Designing a minibinder against antirestriction protein ArdA

Target sequence: MVKVYLTNLAQYNAGRLVGKWLDLPLDEKELKQTFREVLGSDEEFFITDWESPFRIEEYDNVWELNRFAEQLEALDEHDQERVIYLIESVGYKREEALERYEDVIFYKDMTIEDVAEELVEEGCFGNIADNIKCYLDYERIARDLSIDGYSYEQGKGTFFSCV

Starting binder sequence: GLSPEERDRAIKANAEHQFESLEIIAEMIERGAPYEIIERFLMIVRFQARRRLRRYGGELSEETIRLLERLLERVEELRERLERRR

A model of the two together, with the target as the first chain:
Amino acid sequence: MVKVYLTNLAQYNAGRLVGKWLDLPLDEKELKQTFREVLGSDEEFFITDWESPFRIEEYDNVWELNRFAEQLEALDEHDQERVIYLIESVGYKREEALERYEDVIFYKDMTIEDVAEELVEEGCFGNIADNIKCYLDYERIARDLSIDGYSYEQGKGTFFSCV
Amino acid sequence: GLSPEERDRAIKANAEHQFESLEIIAEMIERGAPYEIIERFLMIVRFQARRRLRRYGGELSEETIRLLERLLERVEELRERLERRR
Repeated sequence: MVKVYLTNLAQYNAGRLVGKWLDLPLDEKELKQTFREVLGSDEEFFITDWESPFRIEEYDNVWELNRFAEQLEALDEHDQERVIYLIESVGYKREEALERYEDVIFYKDMTIEDVAEELVEEGCFGNIADNIKCYLDYERIARDLSIDGYSYEQGKGTFFSCV
Repeated sequence: GLSPEERDRAIKANAEHQFESLEIIAEMIERGAPYEIIERFLMIVRFQARRRLRRYGGELSEETIRLLERLLERVEELRERLERRR
């Protein structure tokens, strides 16, 4: 869910604040109506406030942002987090993140140490006898994973880009 | 041309609208809206109020002059609030 305060730029420059909160995505008819209400006969807009899981800039094109919000909403929550991670933590542009999110592995609700345990169980470090696994230093394995690009985000889980 | 009476009504109406805008600005400050956007708006309002007092103060009603002065006071109050947030 993305919220932006659509603001009439001409009125702002004239010392009057004319704007409206939008909950994106909106259908095009509703968005067009809102633009008409905020802009009247003026043509220029910008964004003066926002609430968003990804970065917003004051001169972002709200129509483009609405299309991105639609595309993001069409993904399940797991894939949404992969897209947001690329934008916020890696620095991708929104369009790039939509193209590349499949390169991201997202371990929901898992610390890097939890991921280390899972990778050992999956055989990623070779075959390890069950009776030996209890001696593994999972904290140290997690530190090595962090060095190799695994990144924990509080309240979400662990991300890794498979490039 | 506007007559002095027409100019006074226009300036008063605009100042009232600017007060409404400043209450929205106060809410934006509380919510953490971007410093630069708010600061620029406050400067625009201050500039306009000062200019109107300087240019037209001799012909404005006492009510309109008082309103512009209150607007300037509100701008300064909000600027201080914004700076404390920073």

All structures and binding outcomes described here are computed, and none has been tested by experiment.

1. The starting binder is the first template, the design a mutant is built from and compared with. How does it fare with histidine in place of Arg31 and tyrosine in place of Arg40? Result: The mutant is predicted to bind far more weakly. In the template, Arg31 on helix 1 rests against target Trp21 and forms a salt bridge with Asp49, while Arg40 on helix 2 hydrogen-bonds to target Tyr12 and pairs with Glu58. The mutant cannot be placed reliably on the target, plausibly because both acidic residues lose their charged partners.

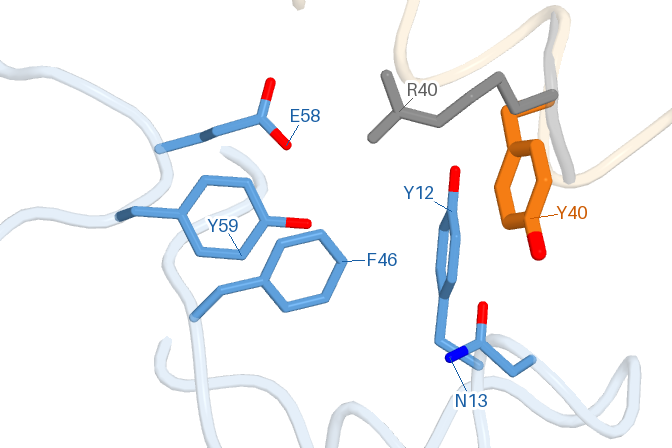
Tyrosine (orange) in place of binder Arg40 (gray), overlaid on the template's pose near target Tyr12 and Glu58 (blue). These views use one predicted model apiece and draw its polar contacts as dashes; only those that persist from model to model count as bonds in the text.

2. What if the binder has leucine in place of Gln18 and tryptophan in place of Arg40? Result: It comes out far behind in the prediction, with no dependable binding position. Gln18, on helix 1, hydrogen-bonds to the backbone of target Gly15, which a leucine side chain cannot do. Tryptophan likewise cannot replace the salt bridge to target Glu58. Either loss could be responsible.

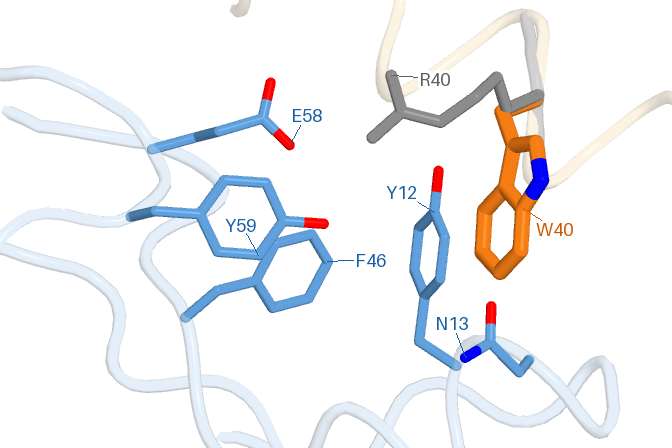
Tryptophan in place of binder Arg40, overlaid on the template's pose near target Tyr12, Phe46 and Glu58.

3. What follows from glutamate in place of Ala10 and histidine in place of Ile37 in the binder? Result: Predicted binding is much weaker. Position 10, on helix 1, makes no lasting target contact in either form. Ile37, on helix 2, lies against target Tyr12, Thr48 and Glu58. Histidine keeps the backbone hydrogen bond to Tyr12 and adds a hydrogen bond to Glu58, but gives up the packing against Tyr12 and Thr48. Binder Met28 also shifts, and Arg31 gains a salt bridge to target Glu51. The new polar contacts apparently do not make up for the lost packing.

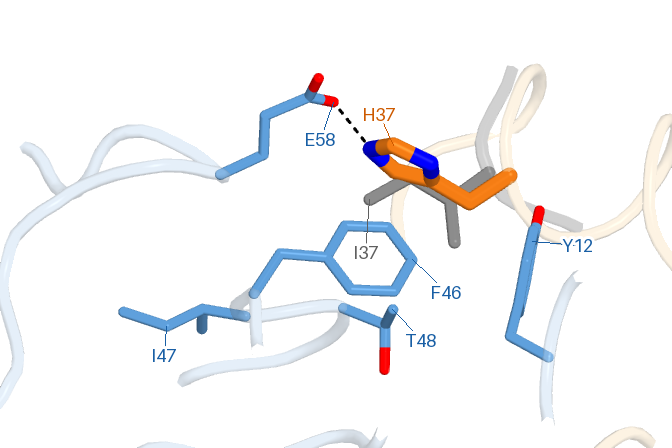
Histidine in place of binder Ile37, with target Tyr12, Thr48 and Glu58.

4. How does the binder respond to alanine in place of Ile24 and isoleucine in place of Phe41? Result: It falls far behind in the prediction, and its placement becomes uncertain. Ile24 on helix 1 and Phe41 on helix 2 both meet target Leu17, and the ring also covers target Tyr12, Gly15 and Arg16. Shrinking both side chains probably leaves this hydrophobic patch poorly filled.

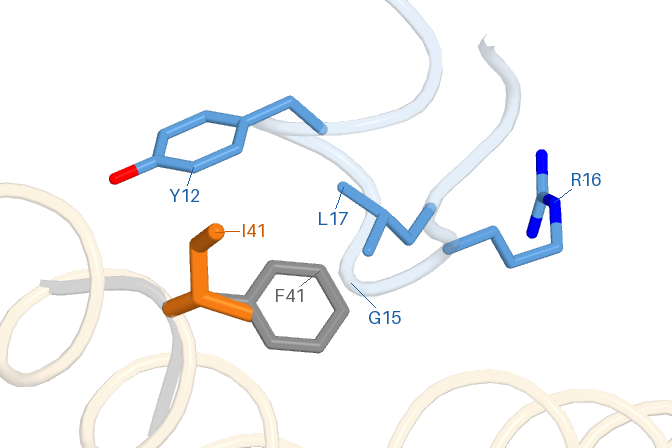
Isoleucine in place of binder Phe41, overlaid on the template's pose beside target Tyr12, Gly15, Arg16 and Leu17.

5. What is the effect of glutamate in place of Arg40 and threonine in place of Val45, both on binder helix 2? Result: The mutant is expected to bind far more weakly, and no trustworthy complex emerges. Glutamate would put a negative charge near target Glu58, likely turning attraction into repulsion. Threonine resembles valine in shape but brings a hydroxyl to the contact with target Gly15.

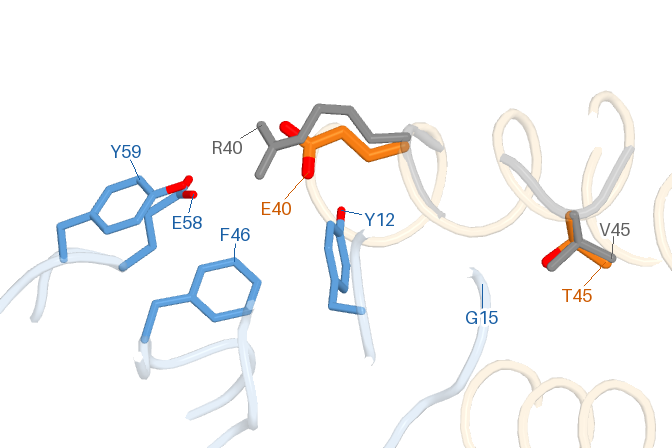
Glutamate in place of binder Arg40 and threonine in place of Val45, overlaid on the template's pose near target Tyr12, Gly15 and Glu58.

6. What happens with leucine in place of Ile25 and arginine in place of Phe41 in the binder? Result: The prediction puts this mutant far behind and leaves its position unresolved. Ile25, on helix 1, joins Phe41 in enclosing target Leu17. Leucine changes only the branching, whereas arginine brings a charge into a nonpolar cluster. Arginine is therefore the likelier cause, though the two are not tested separately.

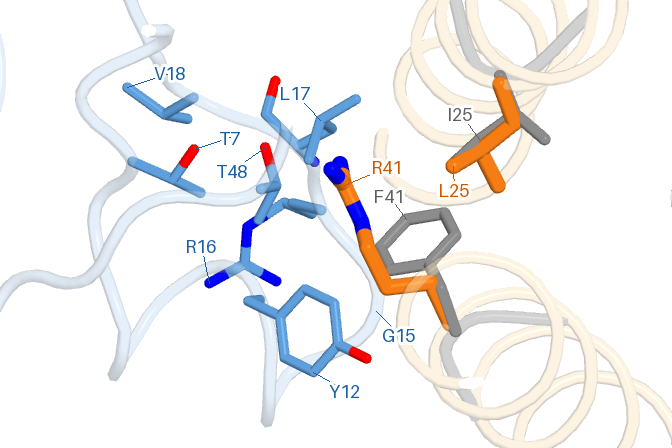
Arginine in place of binder Phe41 and leucine in place of Ile25, overlaid on the template's pose around target Tyr12, Arg16 and Leu17.

7. Where does the binder stand with tyrosine in place of His17 and glutamate in place of Ile37? Result: It is predicted to bind much more weakly, with no reliable bound arrangement. In the template, His17 on helix 1 leans on target Arg16, a contact that tyrosine could in principle preserve. Glutamate seems harder to accommodate, since it replaces a hydrophobic side chain with an acid beside target Glu58.

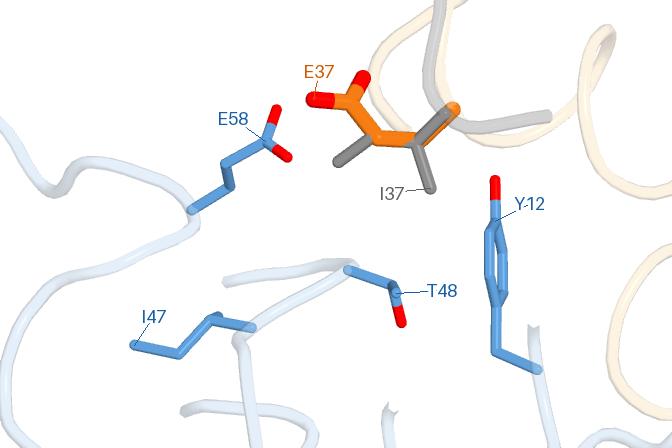
Glutamate in place of binder Ile37, with target Tyr12, Thr48 and Glu58.

8. What do lysine in place of Ile37 and phenylalanine in place of Arg40 do to the binder? Result: It comes out far behind in the prediction. Lysine stays against target Tyr12 and Glu58, reaches Phe46 and hydrogen-bonds to Tyr59, but leaves Thr48. Phenylalanine settles on target Asn13 and loses arginine's bonds to Tyr12 and Glu58. Binder Met28 picks up target Tyr5, yet the added contacts seem to be worth less than those surrendered.

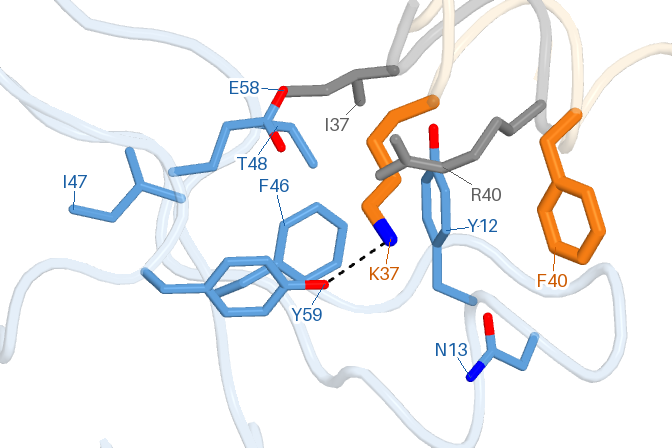
Lysine in place of binder Ile37 and phenylalanine in place of Arg40, with target Tyr12, Asn13, Phe46, Glu58 and Tyr59.

9. How does a binder with glutamine in place of His17 and leucine in place of Ile44 compare? Result: It is predicted to bind more weakly. Glutamine still touches target Arg16, and leucine, on helix 2, still touches target Asn13. With the partners unchanged, the contacts do not explain the decline.

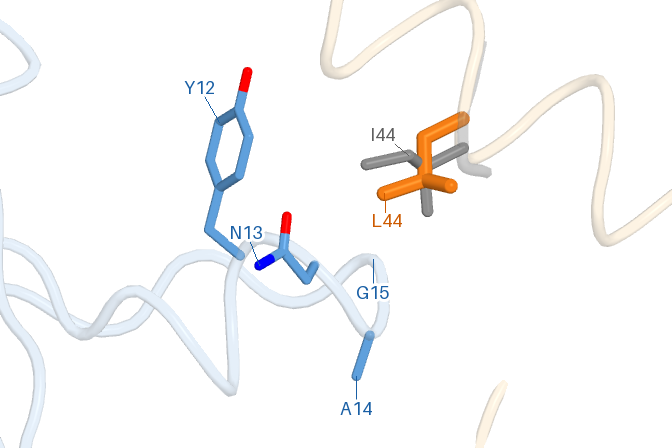
Leucine in place of binder Ile44, with target Tyr12, Asn13 and Ala14.

10. What comes of phenylalanine in place of His17 and lysine in place of Arg85 in the binder? Result: The mutant is predicted to bind more tightly and becomes the template, carrying both substitutions forward. Phenylalanine keeps the contact with target Arg16 and extends to Val18, a suitable partner for a nonpolar ring. Binder Met28 also trades target Thr48 for Tyr5, Leu17 and Asp49. Position 85, on helix 3, has no persistent target contact before or after, so Phe17 is the more plausible contributor, although its effect is not isolated.

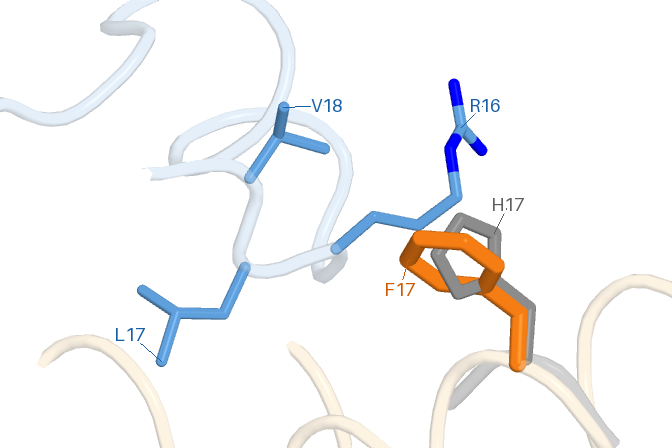
Phenylalanine in place of binder His17, with target Arg16, Leu17 and Val18.

11. How does this template fare with glutamine in place of Pro34 and tyrosine in place of Val45? Result: Modelled binding is far weaker, and the mutant finds no convincing position. Pro34, in the loop between binder helices 1 and 2, sits against target Trp50, and glutamine may loosen that loop. Tyrosine may also be too bulky where valine approaches target Gly15.

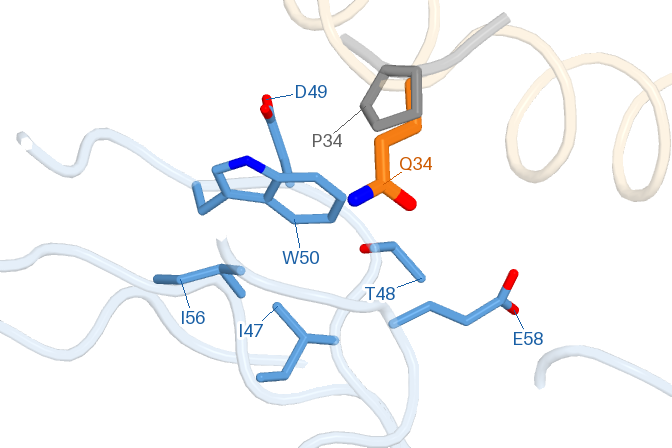
Glutamine in place of binder Pro34, overlaid on the template's pose near target Thr48, Asp49 and Trp50.

12. What if binder helix 1 carries aspartate in place of Asn14 and valine in place of Ala15? Result: The mutant comes out ahead in the prediction, and both substitutions enter the template. Asparagine only grazes target Arg16, whereas the similarly sized, negatively charged aspartate forms a salt bridge with it. Binder Ile44 also gains contact with target Tyr12. The charge pair offers a natural explanation, though an indirect effect of position 15, which has no stable target contact either way, remains possible.

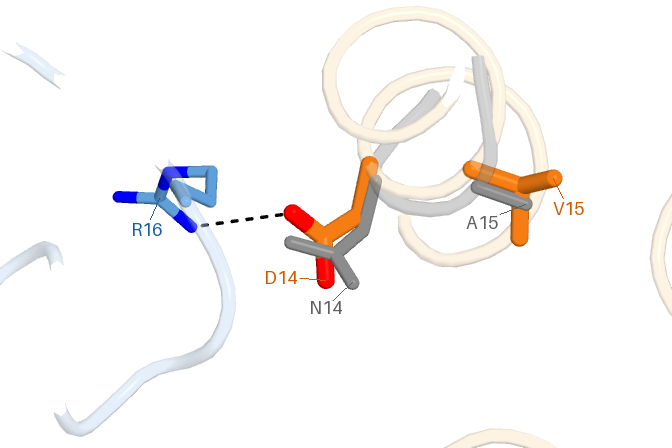
Aspartate in place of binder Asn14 and valine in place of Ala15, with target Arg16.

13. What follows from methionine in place of Gln18 and phenylalanine in place of Ile25 in the binder? Result: It is predicted to bind far more weakly. Methionine loses the hydrogen bond to the backbone of target Gly15 and merely brushes Ala14 and Gly15. Phenylalanine keeps target Leu17 and reaches Tyr12, but binder Met28 leaves Leu17, and binder Arg31 loses contact with target Trp21 and a salt bridge to Glu51. The larger ring may be pushing its neighbours out of position.

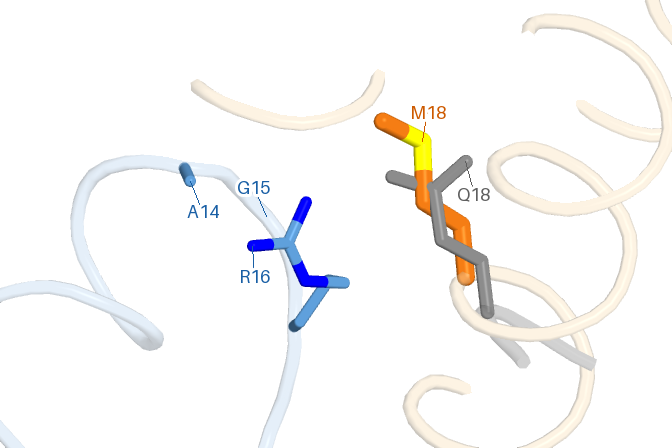
Methionine in place of binder Gln18, with target Ala14, Gly15 and Arg16.

14. How does the binder respond to phenylalanine in place of Met28 and glycine in place of Ala33? Result: Predicted binding is tighter, and this mutant becomes the template. On helix 1, phenylalanine retains methionine's contacts with target Tyr5, Leu17 and Asp49 and adds Trp21 and Thr48. In the loop, glycine keeps little of alanine's contact with Asp49, while binder Ile37 now reaches target Trp50. A broad ring seems to suit the face of the target's strands, and glycine may make room for it, but their contributions cannot be separated.

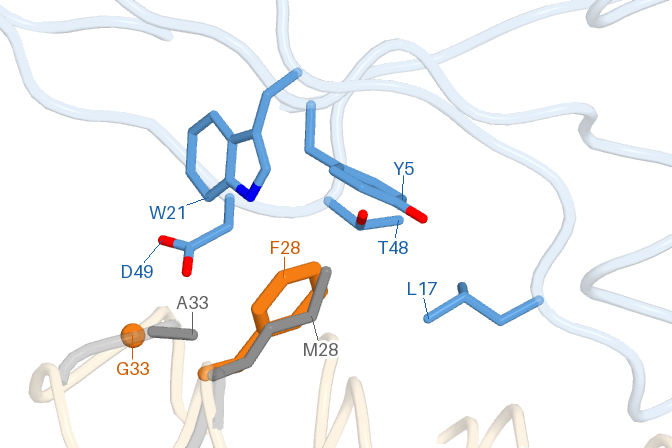
Phenylalanine in place of binder Met28 and glycine in place of Ala33, with target Tyr5, Leu17, Trp21, Thr48 and Asp49.

15. What is the effect on the binder of glutamate in place of Asp14 and arginine in place of Phe41? Result: It drops far behind in the prediction and cannot be positioned with any certainty. Glutamate is longer than aspartate but retains the charge that pairs with target Arg16. Suspicion falls more on arginine, which removes the ring spanning target Tyr12, Gly15, Arg16 and Leu17, as it does in mutant 6.

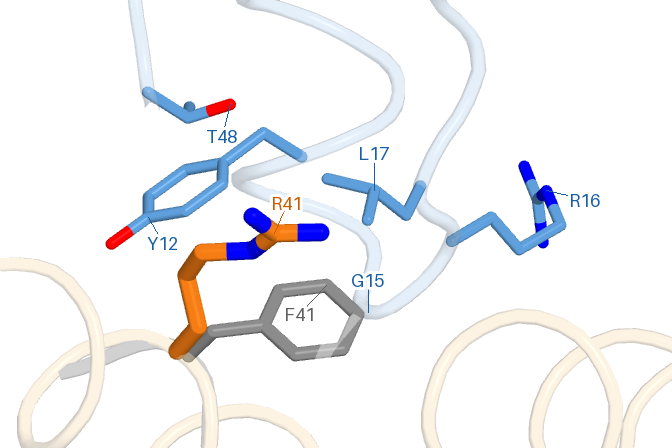
Arginine in place of binder Phe41, overlaid on the template's pose beside target Tyr12, Gly15, Arg16 and Leu17.

16. What happens when binder helix 2 has serine in place of Ile37 and valine in place of Gln48? Result: The mutant is expected to bind much more weakly. Serine preserves the backbone hydrogen bond to target Tyr12 but none of isoleucine's packing against Tyr12, Thr48, Trp50 and Glu58. Valine loses glutamine's hydrogen bond to the backbone of target Ala14, and binder Phe28 slips off target Thr48. Both replacements appear too short to do their predecessors' work, and valine also lacks a polar group.

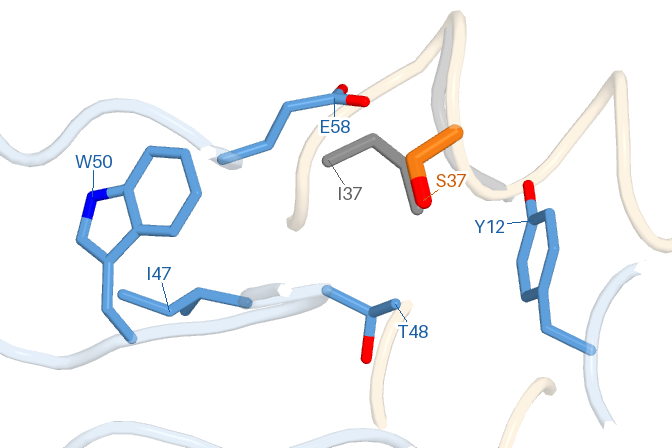
Serine in place of binder Ile37, with target Tyr12, Thr48, Trp50 and Glu58.

17. Where does the binder stand with methionine in place of Phe28 and lysine in place of Arg40? Result: It comes out behind in the prediction. Methionine holds on to target Tyr5 and Asp49 but loses Leu17, Trp21 and Thr48, and binder Ile37 parts from target Trp50. Lysine still lies against target Tyr12, but without the hydrogen bond to it or the salt bridge to Glu58. Positive charge alone may not replace arginine's reach and forked tip, though the missing ring could equally explain the decline.

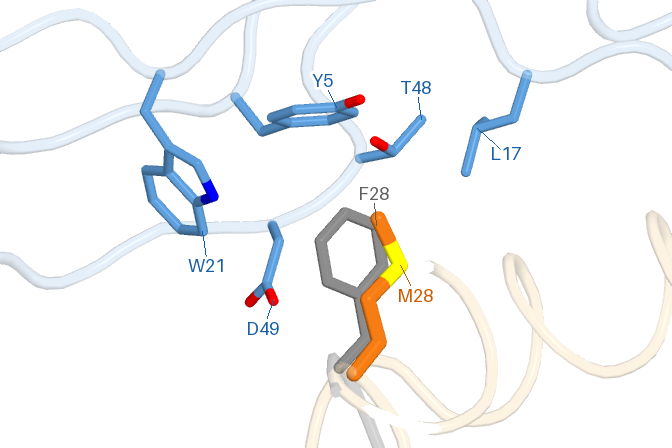
Methionine in place of binder Phe28, with target Tyr5, Leu17, Trp21, Thr48 and Asp49.

The best design overall is mutant 14, which has a confidently modelled interface and is predicted to bind far more tightly than the starting binder. Its substitutions are Asp14, Val15, Phe17, Phe28, Gly33 and Lys85.

Final binder sequence: GLSPEERDRAIKADVEFQFESLEIIAEFIERGGPYEIIERFLMIVRFQARRRLRRYGGELSEETIRLLERLLERVEELRERLERKR

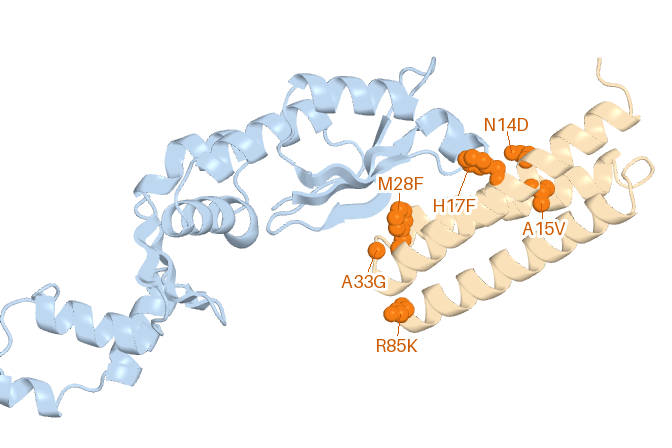
The whole final complex, with the target pale blue, the binder pale orange and the side chains that differ from the start as orange spheres.

Because the substitutions come in pairs, preferences at single positions are inferences. The predictions favor a hydrophobic centre in which binder Ile24, Ile25, Phe28 and Phe41 surround target Leu17, with Ile37 against target Tyr12 and Thr48 and Pro34 against target Trp50. Nonpolar rings appear to suit binder position 17, over target Arg16 and Val18, and position 28, over target Tyr5 and Trp21.

Around that centre, they favor matched charges: binder Asp14 for target Arg16, Arg31 for target Asp49, and Arg40 for target Glu58. Binder Gln18, Ser21 and Gln48 supply hydrogen bonds to the target backbone at Gly15, Leu17 and Ala14, respectively.

On the binder, the predictions argue against polar or charged residues at 37, smaller or charged ones at 41, replacing the arginine at 40, and nonpolar substitutes for the glutamines at 18 and 48. More tentatively, they disfavor bulky rings at 25 and 45, where smaller branched side chains already meet the target.